The target is a Crp/Fnr family transcriptional regulator from Ruminococcus, possibly a single domain of it: MDFCNIALFENVSHHDCERMMQCFHATNADFPAGAVICDYEKTSGRIGIVLKGMASLIRTDENGSRTILERVEEGGLFGECLAFSGNQDAIYVTADTDCEISFITYDEISKRCSNACACHTQITENLFRLISEKALGLSERVEVLSRRSIRDRLLCYFNLCADHAKQTVFSIPFTGTALADYLCVDRSAMLREIRKLKNEGMIEMDKRQVTARFLQ

The starting design is a 92-residue minibinder: RRRRSRYEQMRKIADQLRELFELFKEFYDDSNGSDRPLFRLMMKFLYQAYMLIVLLKQGGGDRDDLEEILDDIDDVIEELEELLRRRRRRRR

Folding the sequences together gives this model.
Amino acid sequence: MDFCNIALFENVSHHDCERMMQCFHATNADFPAGAVICDYEKTSGRIGIVLKGMASLIRTDENGSRTILERVEEGGLFGECLAFSGNQDAIYVTADTDCEISFITYDEISKRCSNACACHTQITENLFRLISEKALGLSERVEVLSRRSIRDRLLCYFNLCADHAKQTVFSIPFTGTALADYLCVDRSAMLREIRKLKNEGMIEMDKRQVTARFLQ
Amino acid sequence: RRRRSRYEQMRKIADQLRELFELFKEFYDDSNGSDRPLFRLMMKFLYQAYMLIVLLKQGGGDRDDLEEILDDIDDVIEELEELLRRRRRRRR
Repeated sequence: MDFCNIALFENVSHHDCERMMQCFHATNADFPAGAVICDYEKTSGRIGIVLKGMASLIRTDENGSRTILERVEEGGLFGECLAFSGNQDAIYVTADTDCEISFITYDEISKRCSNACACHTQITENLFRLISEKALGLSERVEVLSRRSIRDRLLCYFNLCADHAKQTVFSIPFTGTALADYLCVDRSAMLREIRKLKNEGMIEMDKRQVTARFLQ
Repeated sequence: RRRRSRYEQMRKIADQLRELFELFKEFYDDSNGSDRPLFRLMMKFLYQAYMLIVLLKQGGGDRDDLEEILDDIDDVIEELEELLRRRRRRRR
């Protein structure tokens, strides 16, 4: 199994990754697209690693409305913040594509062997980094969603992208439906607003490449 | 304005977590598996951020609900700062 794309094992040799997965008592499972991978209302304590495919962390409310909390790509983690929660929220992980998932528990990751293995130290460091990156990403999304209009959400988002790129020309990670989901707006209304911004000379946009003219 | 304050607060929390990560990297070998309080606080922050995203998707919700989440986030910041102060004192 190829572990080189798994963020938790960054800077860990292939041989050591296999050994550590056995030490963690990892269990693997396959899920077809559309399947429920985890139901955290009923089950707790498991962290998932996406070995192949893509998954979404979703909360549903009492009206059946769904909020995408996170999209987890190949090599990523999910469920880490739910491993400590005593709350039984209606939070699920669903397969966006056919997925191969490896399950471990936080207790297995957090244990240090009597030998104080350097691999455990590196994996713990990687976990801290991954959680910190998620915290930053979530705080940025909160800033975007705190804007009221689709226009202001788009401008806030493009400004954050420009800041990350340290220039006013950049690529964005998604468009269309995925961008509308991130912004929590209607897709058609968003596309009309993008067209208005282009016509006003506020942005240029070709596929995923954006020029934030309003920042120049 | 409250929206600017919220963004600044959330950005500050993310920067503090990044700083704490670098500090714990330096001191990790002394911990003997005692990183659990830091992980607990980071997970608490992520959970509150998820709930804030849900509330904002719903149009901002009740003002009292929003203030409660922001108060919980402030509490997480305070606990992180205290954890950092304790670790610095043990090093001396």

The site is mostly helical. It runs along the target helix bearing F128, I131, A135, L138 and V142, and takes in a patch around C81 and F84 and the strands carrying R59, T67 and E70. The binder lays its second helix along this surface, with its first helix alongside. All structures and effects described here come from prediction, and no binding was measured.

Each step modifies the best design so far and is judged against it. Substitutions are always in the binder, and target residues are identified as such.

## Step 1: R18->E/L56->I

Binder R18 grazes target L136, while L56 rests on target V142 and L145. Predicted binding is reduced. E18 only brushes target S139, I56 keeps just target L145, and binder K57 loses a hydrogen bond to the backbone of target R66. Branching near the backbone may suit position 56 poorly, though the charge reversal could also matter.

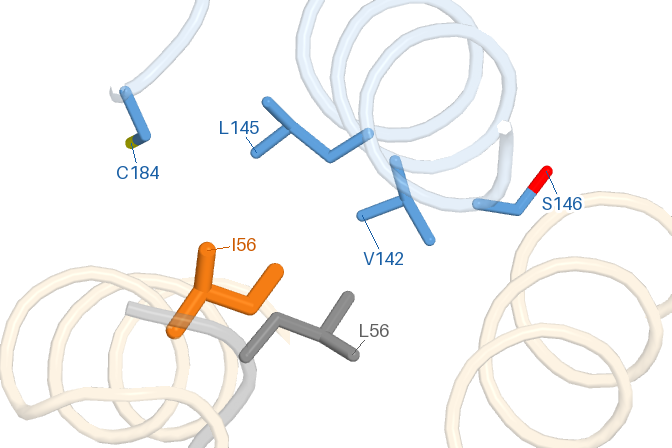
L56->I beside target V142, L145 and S146, with the old side chain gray, the new one orange and target residues blue. The close-ups each come from a single predicted structure, whose polar contacts are dashed; the text follows the consensus of the predictions, so the two can differ.

## Step 2: M10->F/L17->I

Binder M10 lies against target V142, and L17 has no steady partner. The pair is expected to help and is carried forward. F10 only skims target V142 and S146, but I17 meets target S139, binder A14 gains target V142 and E143, and binder S34 gains target T124. The benefit may come from better seating of the first helix as a whole.

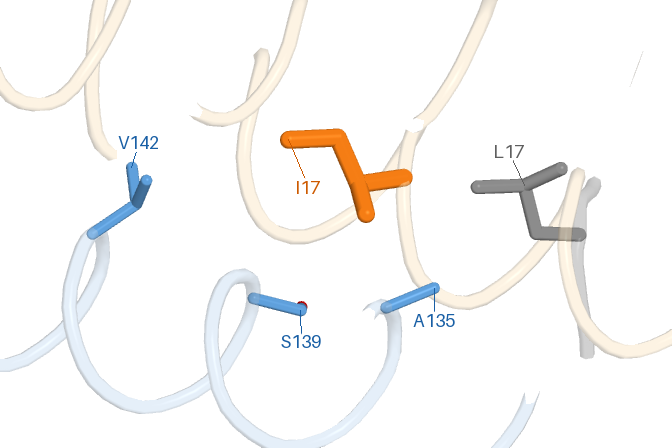
L17->I near target A135, S139 and V142, with the old binder laid onto the new pose.

## Step 3: F39->Y/M42->N

Binder F39 sits among target Y106, L127, F128 and I131, and M42 shares the last two. The substitutions are predicted to be very harmful, leaving no reliable binding pose. Both bring polar groups into a hydrophobic patch, where they probably shed water without finding hydrogen-bond partners.

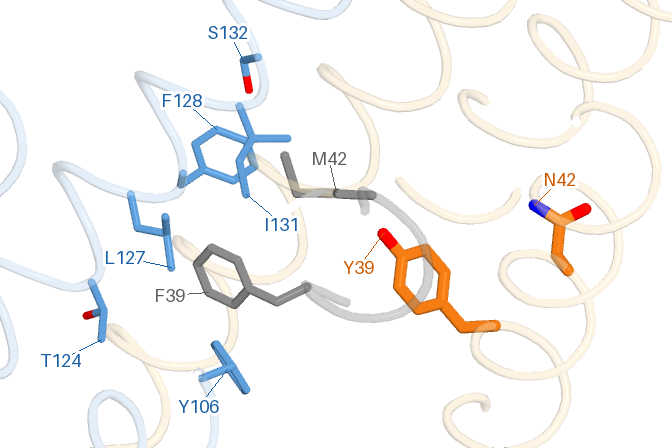
F39->Y/M42->N near target Y106, L127, F128 and I131, with the variant laid onto the earlier pose.

## Step 4: R40->E/M51->F

Binder R40 leans on target F84, and M51 on target R59. Predicted binding is sharply reduced. E40 scarcely reaches that target ring, F51 finds no lasting contact, and the binder shifts, losing the contacts of its Y7 with target S146 and R148. Arginine probably suits an aromatic neighbor better than glutamate does, and a rigid ring may fit position 51 badly.

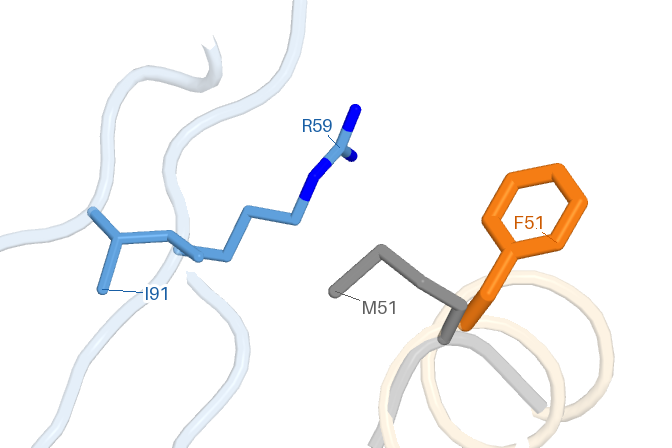
M51->F near target R59 and I91.

## Step 5: Y7->D/F45->Y

Binder Y7 touches target S146 and R148, while F45 covers target A135. This step is predicted to destabilize the complex greatly. D7 loses its hold and the binder adopts a different pose, in which Y45 hydrogen-bonds to target E70 and contacts target I131, K134, A135 and L138. New contacts in a rearranged complex need not make up for the original fit.

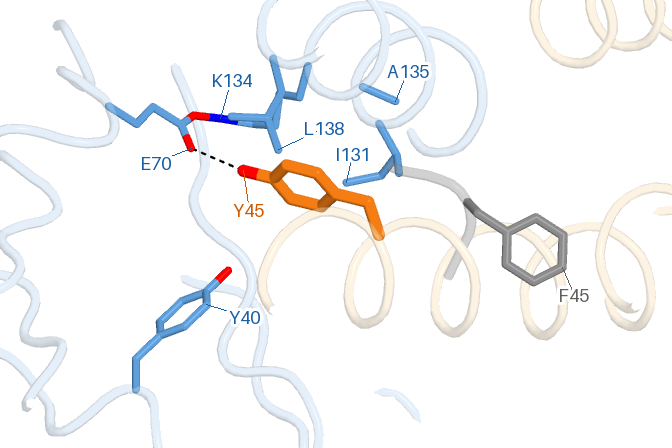
F45->Y near target E70, I131, K134, A135 and L138, with the old binder laid onto the new pose.

## Step 6: R18->L/L70->I

Binder R18 now forms a salt bridge with target E143, whereas L70, in the third helix, makes no steady contact. The change is expected to hurt. Neither new residue engages the target, and although binder Y28 gains target E125, binder Y7 and A14 lose contacts. Removing the charge pair plausibly loosens the first helix.

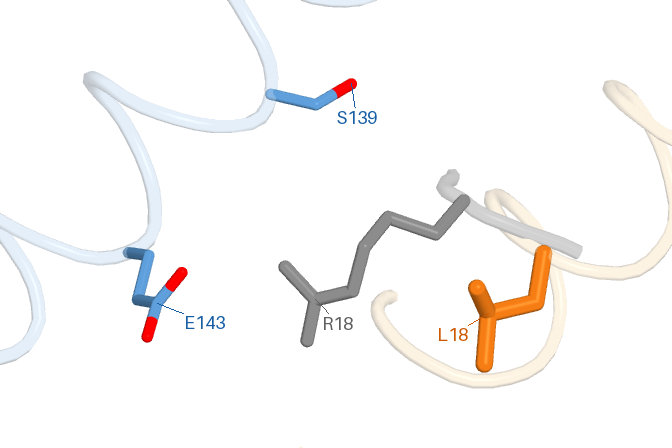
R18->L near target S139 and E143.

## Step 7: R11->H/L56->K

Binder R11 touches target S146 and lies near the like charge of target R147, while L56 covers target V142 and L145. Predicted binding falls steeply, and no pose can be trusted. Any relief of repulsion at position 11 may be outweighed by putting a charge against two hydrophobic side chains.

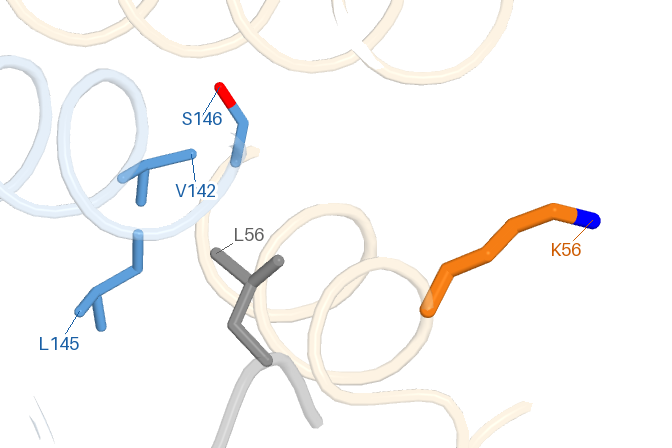
L56->K near target V142, L145 and S146, with the variant laid onto the earlier pose.

## Step 8: M43->W/L52->I

Binder M43 fits among target E80, F84, Y106 and I131, and L52 lightly touches target V142. The pair is predicted to be severely destabilizing, and the complex has no dependable arrangement. Tryptophan is probably too bulky for the space that flexible methionine fills, though I52 may contribute.

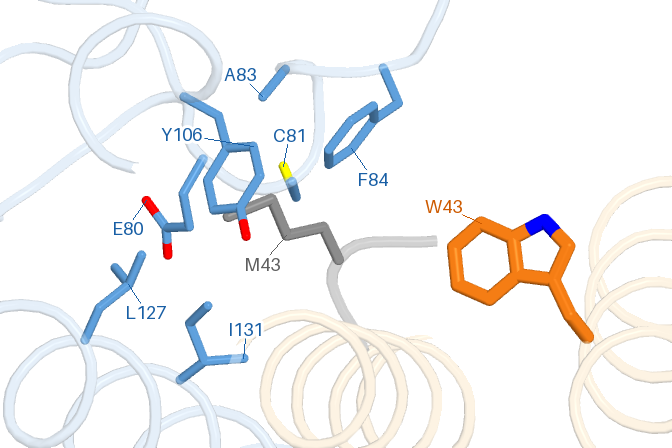
M43->W near target E80, F84, Y106 and I131, with the variant laid onto the earlier pose.

## Step 9: R36->Q/M42->Y

Binder R36 pairs with target D107 and lies on target F84 and Y106, while M42 contacts target F128 and I131. Predicted binding is reduced. Q36 loses the salt bridge and barely reaches target Y106. Y42 keeps target I131 but trades F128 for S132 and A135. Either the missing charge or the altered hydrophobic fit could be responsible.

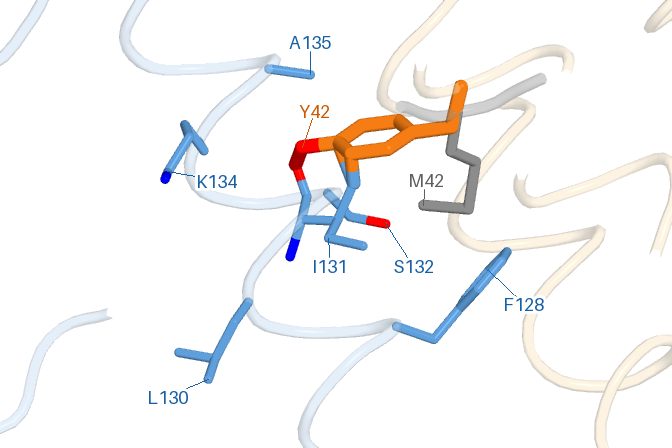
M42->Y near target F128, I131, S132 and A135.

## Step 10: S34->T/M51->F

Binder S34, in a loop, touches target T124, and M51 touches target R59. These substitutions are expected to hurt badly. T34 keeps its partner, F51 again has none, and the contacts of the first helix are reshuffled. Two large predicted losses now involve F51, which casts suspicion on it without isolating it.

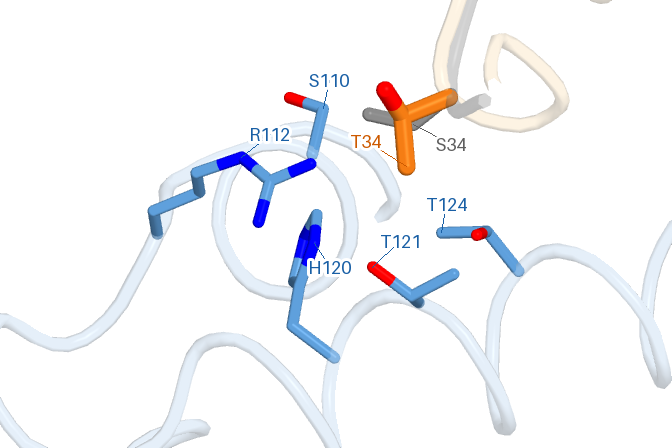
S34->T near target S110, T121 and T124.

## Step 11: A14->T/Y47->L

Binder A14 contacts target V142 and E143, and its backbone hydrogen-bonds to target S139. Binder Y47 lies on target L82, D89 and I91, with a hydrogen bond to D89. Predicted binding is improved, and both substitutions are kept. T14 hydrogen-bonds to the backbone of target S139, while L47 touches only target Q88. Binder F10 settles onto target V142 and S146, and Y7 reaches target R147. This closer fit may offset the lost contacts, which include the salt bridge from binder R18 to target E143.

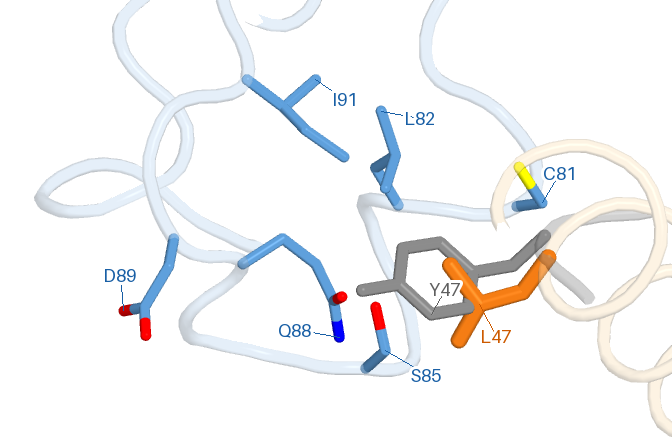
Y47->L near target L82, Q88, D89 and I91.

## Step 12: I17->N/M43->V

Binder I17 now rests on target A135 and L136, and M43 on target E80, C81, F84 and I131. The step is predicted to be strongly harmful. N17 hydrogen-bonds to target S139 instead, V43 reaches target S85 but loses I131, and binder Y7, F10 and T14 each lose a contact. Valine may be too short where tryptophan seemed too bulky, and asparagine gives up hydrophobic packing.

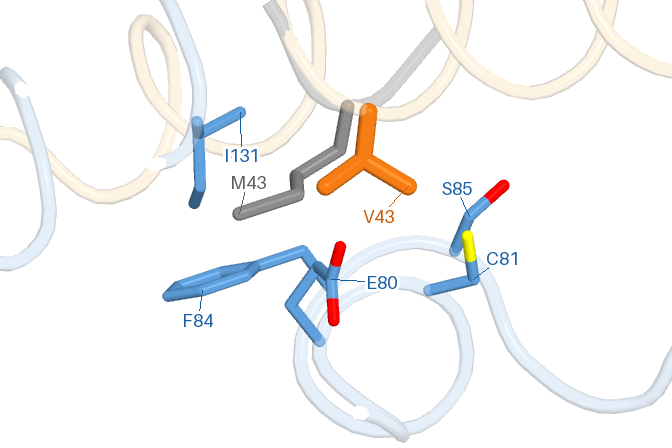
M43->V near target C81, F84, S85 and I131.

## Step 13: F21->M/L52->K

Binder F21 lies against target S132, and L52 against target V142. Predicted binding drops drastically, with no credible pose remaining. Lysine is a poor chemical match for valine, and losing the ring at position 21 may also disturb the binder's own packing.

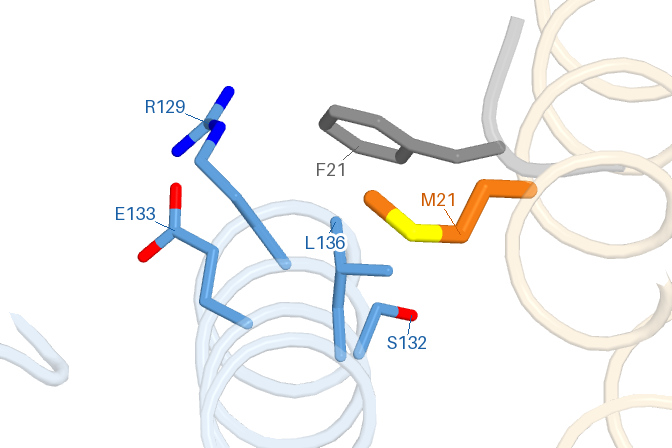
F21->M near target S132 and L136, with the variant laid onto the earlier pose.

## Step 14: R18->M/L46->M

Binder R18 now touches target L136 and pairs with target E140. Binder L46 is surrounded by target E80, C81, I131, K134, A135 and L138. The pair is predicted to destabilize the complex markedly. M18 has no steady partner, M46 loses target E80 and I131, and the first helix sheds contacts. Every replacement of R18 has accompanied a predicted loss, suggesting that its charge matters, though leucine's shape at position 46 may too.

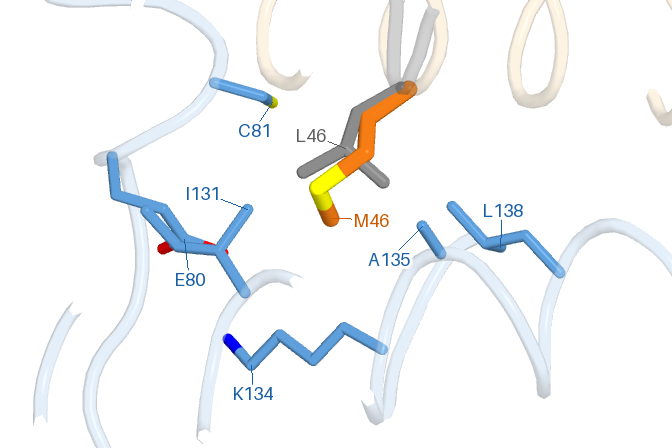
L46->M near target E80, C81, I131, A135 and L138.

## Step 15: N32->Q/D35->E

Neither binder N32 nor D35, both in the loop before the second helix, has a steady target contact. Lengthening them is expected to hurt greatly, and the pose becomes unreliable. The contacts do not explain this. Short polar side chains often secure turns and helix starts, so the loop's shape may be at stake.

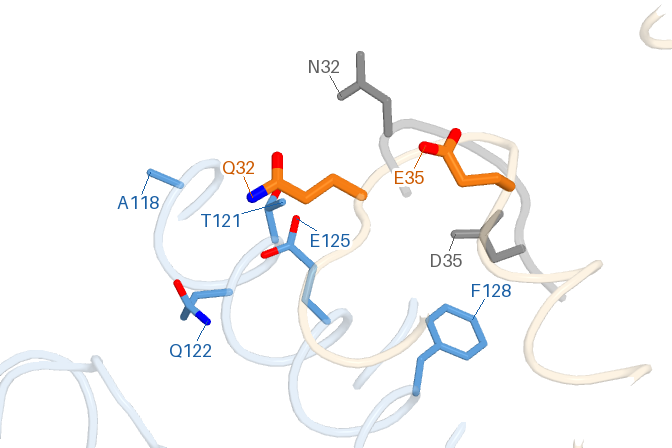
N32->Q/D35->E near target T121, E125 and F128, with the variant laid onto the earlier pose.

## Step 16: M51->V/G60->R

By now binder M51 has no steady target partner, nor does the loop residue G60. The pair is predicted to be helpful and is retained. V51 also stays clear of the target, but R60 forms a salt bridge with target E62. Binder F10 gains target E143 and F45 gains target S139, while T14 loses its bond to the target backbone. The new charge pair is a plausible cause, though it is not tested alone.

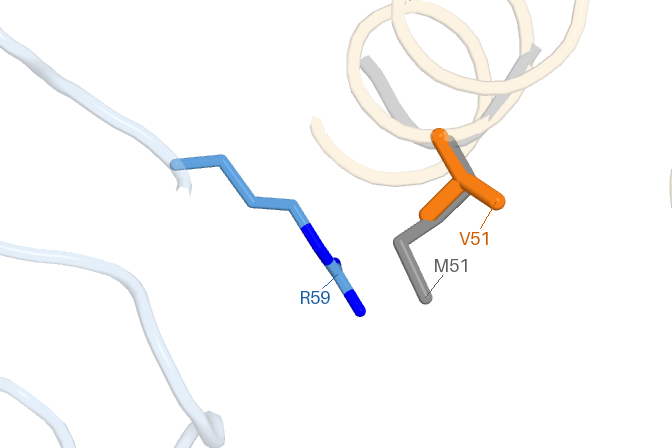
M51->V near target R59.

## The resulting design

The best design overall carries M10->F/A14->T/L17->I/Y47->L/M51->V/G60->R. Its predicted binding is greatly improved over the start, and its interface is modelled with confidence.

Its sequence is: RRRRSRYEQFRKITDQIRELFELFKEFYDDSNGSDRPLFRLMMKFLLQAYVLIVLLKQGRGDRDDLEEILDDIDDVIEELEELLRRRRRRRR

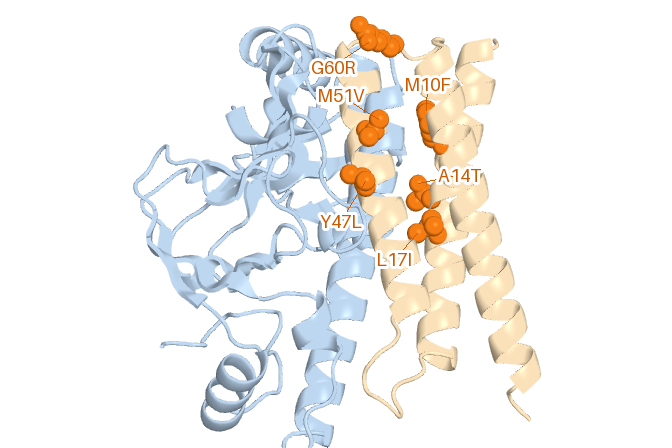
The whole final complex, with the target pale blue, the binder pale orange and side chains that differ from the start as orange spheres.

## What this target asks of a binder

Because substitutions come in pairs, preferences at single positions are inferences. The predictions favor a hydrophobic second helix, with binder F39, M42, M43 and L46 fitted around target I131, and L52 and L56 against target V142. Binder Y50 and K57, never varied, add hydrogen bonds to target E70 and T67.

On the first helix, they favor aromatic residues at binder positions 7, 10 and 21, threonine at 14 near target S139, and isoleucine at 17 against target L136. Around the edge, they favor arginines at binder positions 18, 36 and 60, facing target E140, D107 and E62.

The predictions argue against polar or charged groups in the hydrophobic patches, changes of shape at binder positions 43 and 46, phenylalanine at 51, and longer side chains at 32 and 35. The gains come from the first helix and the rim of the interface, with the hydrophobic center left intact.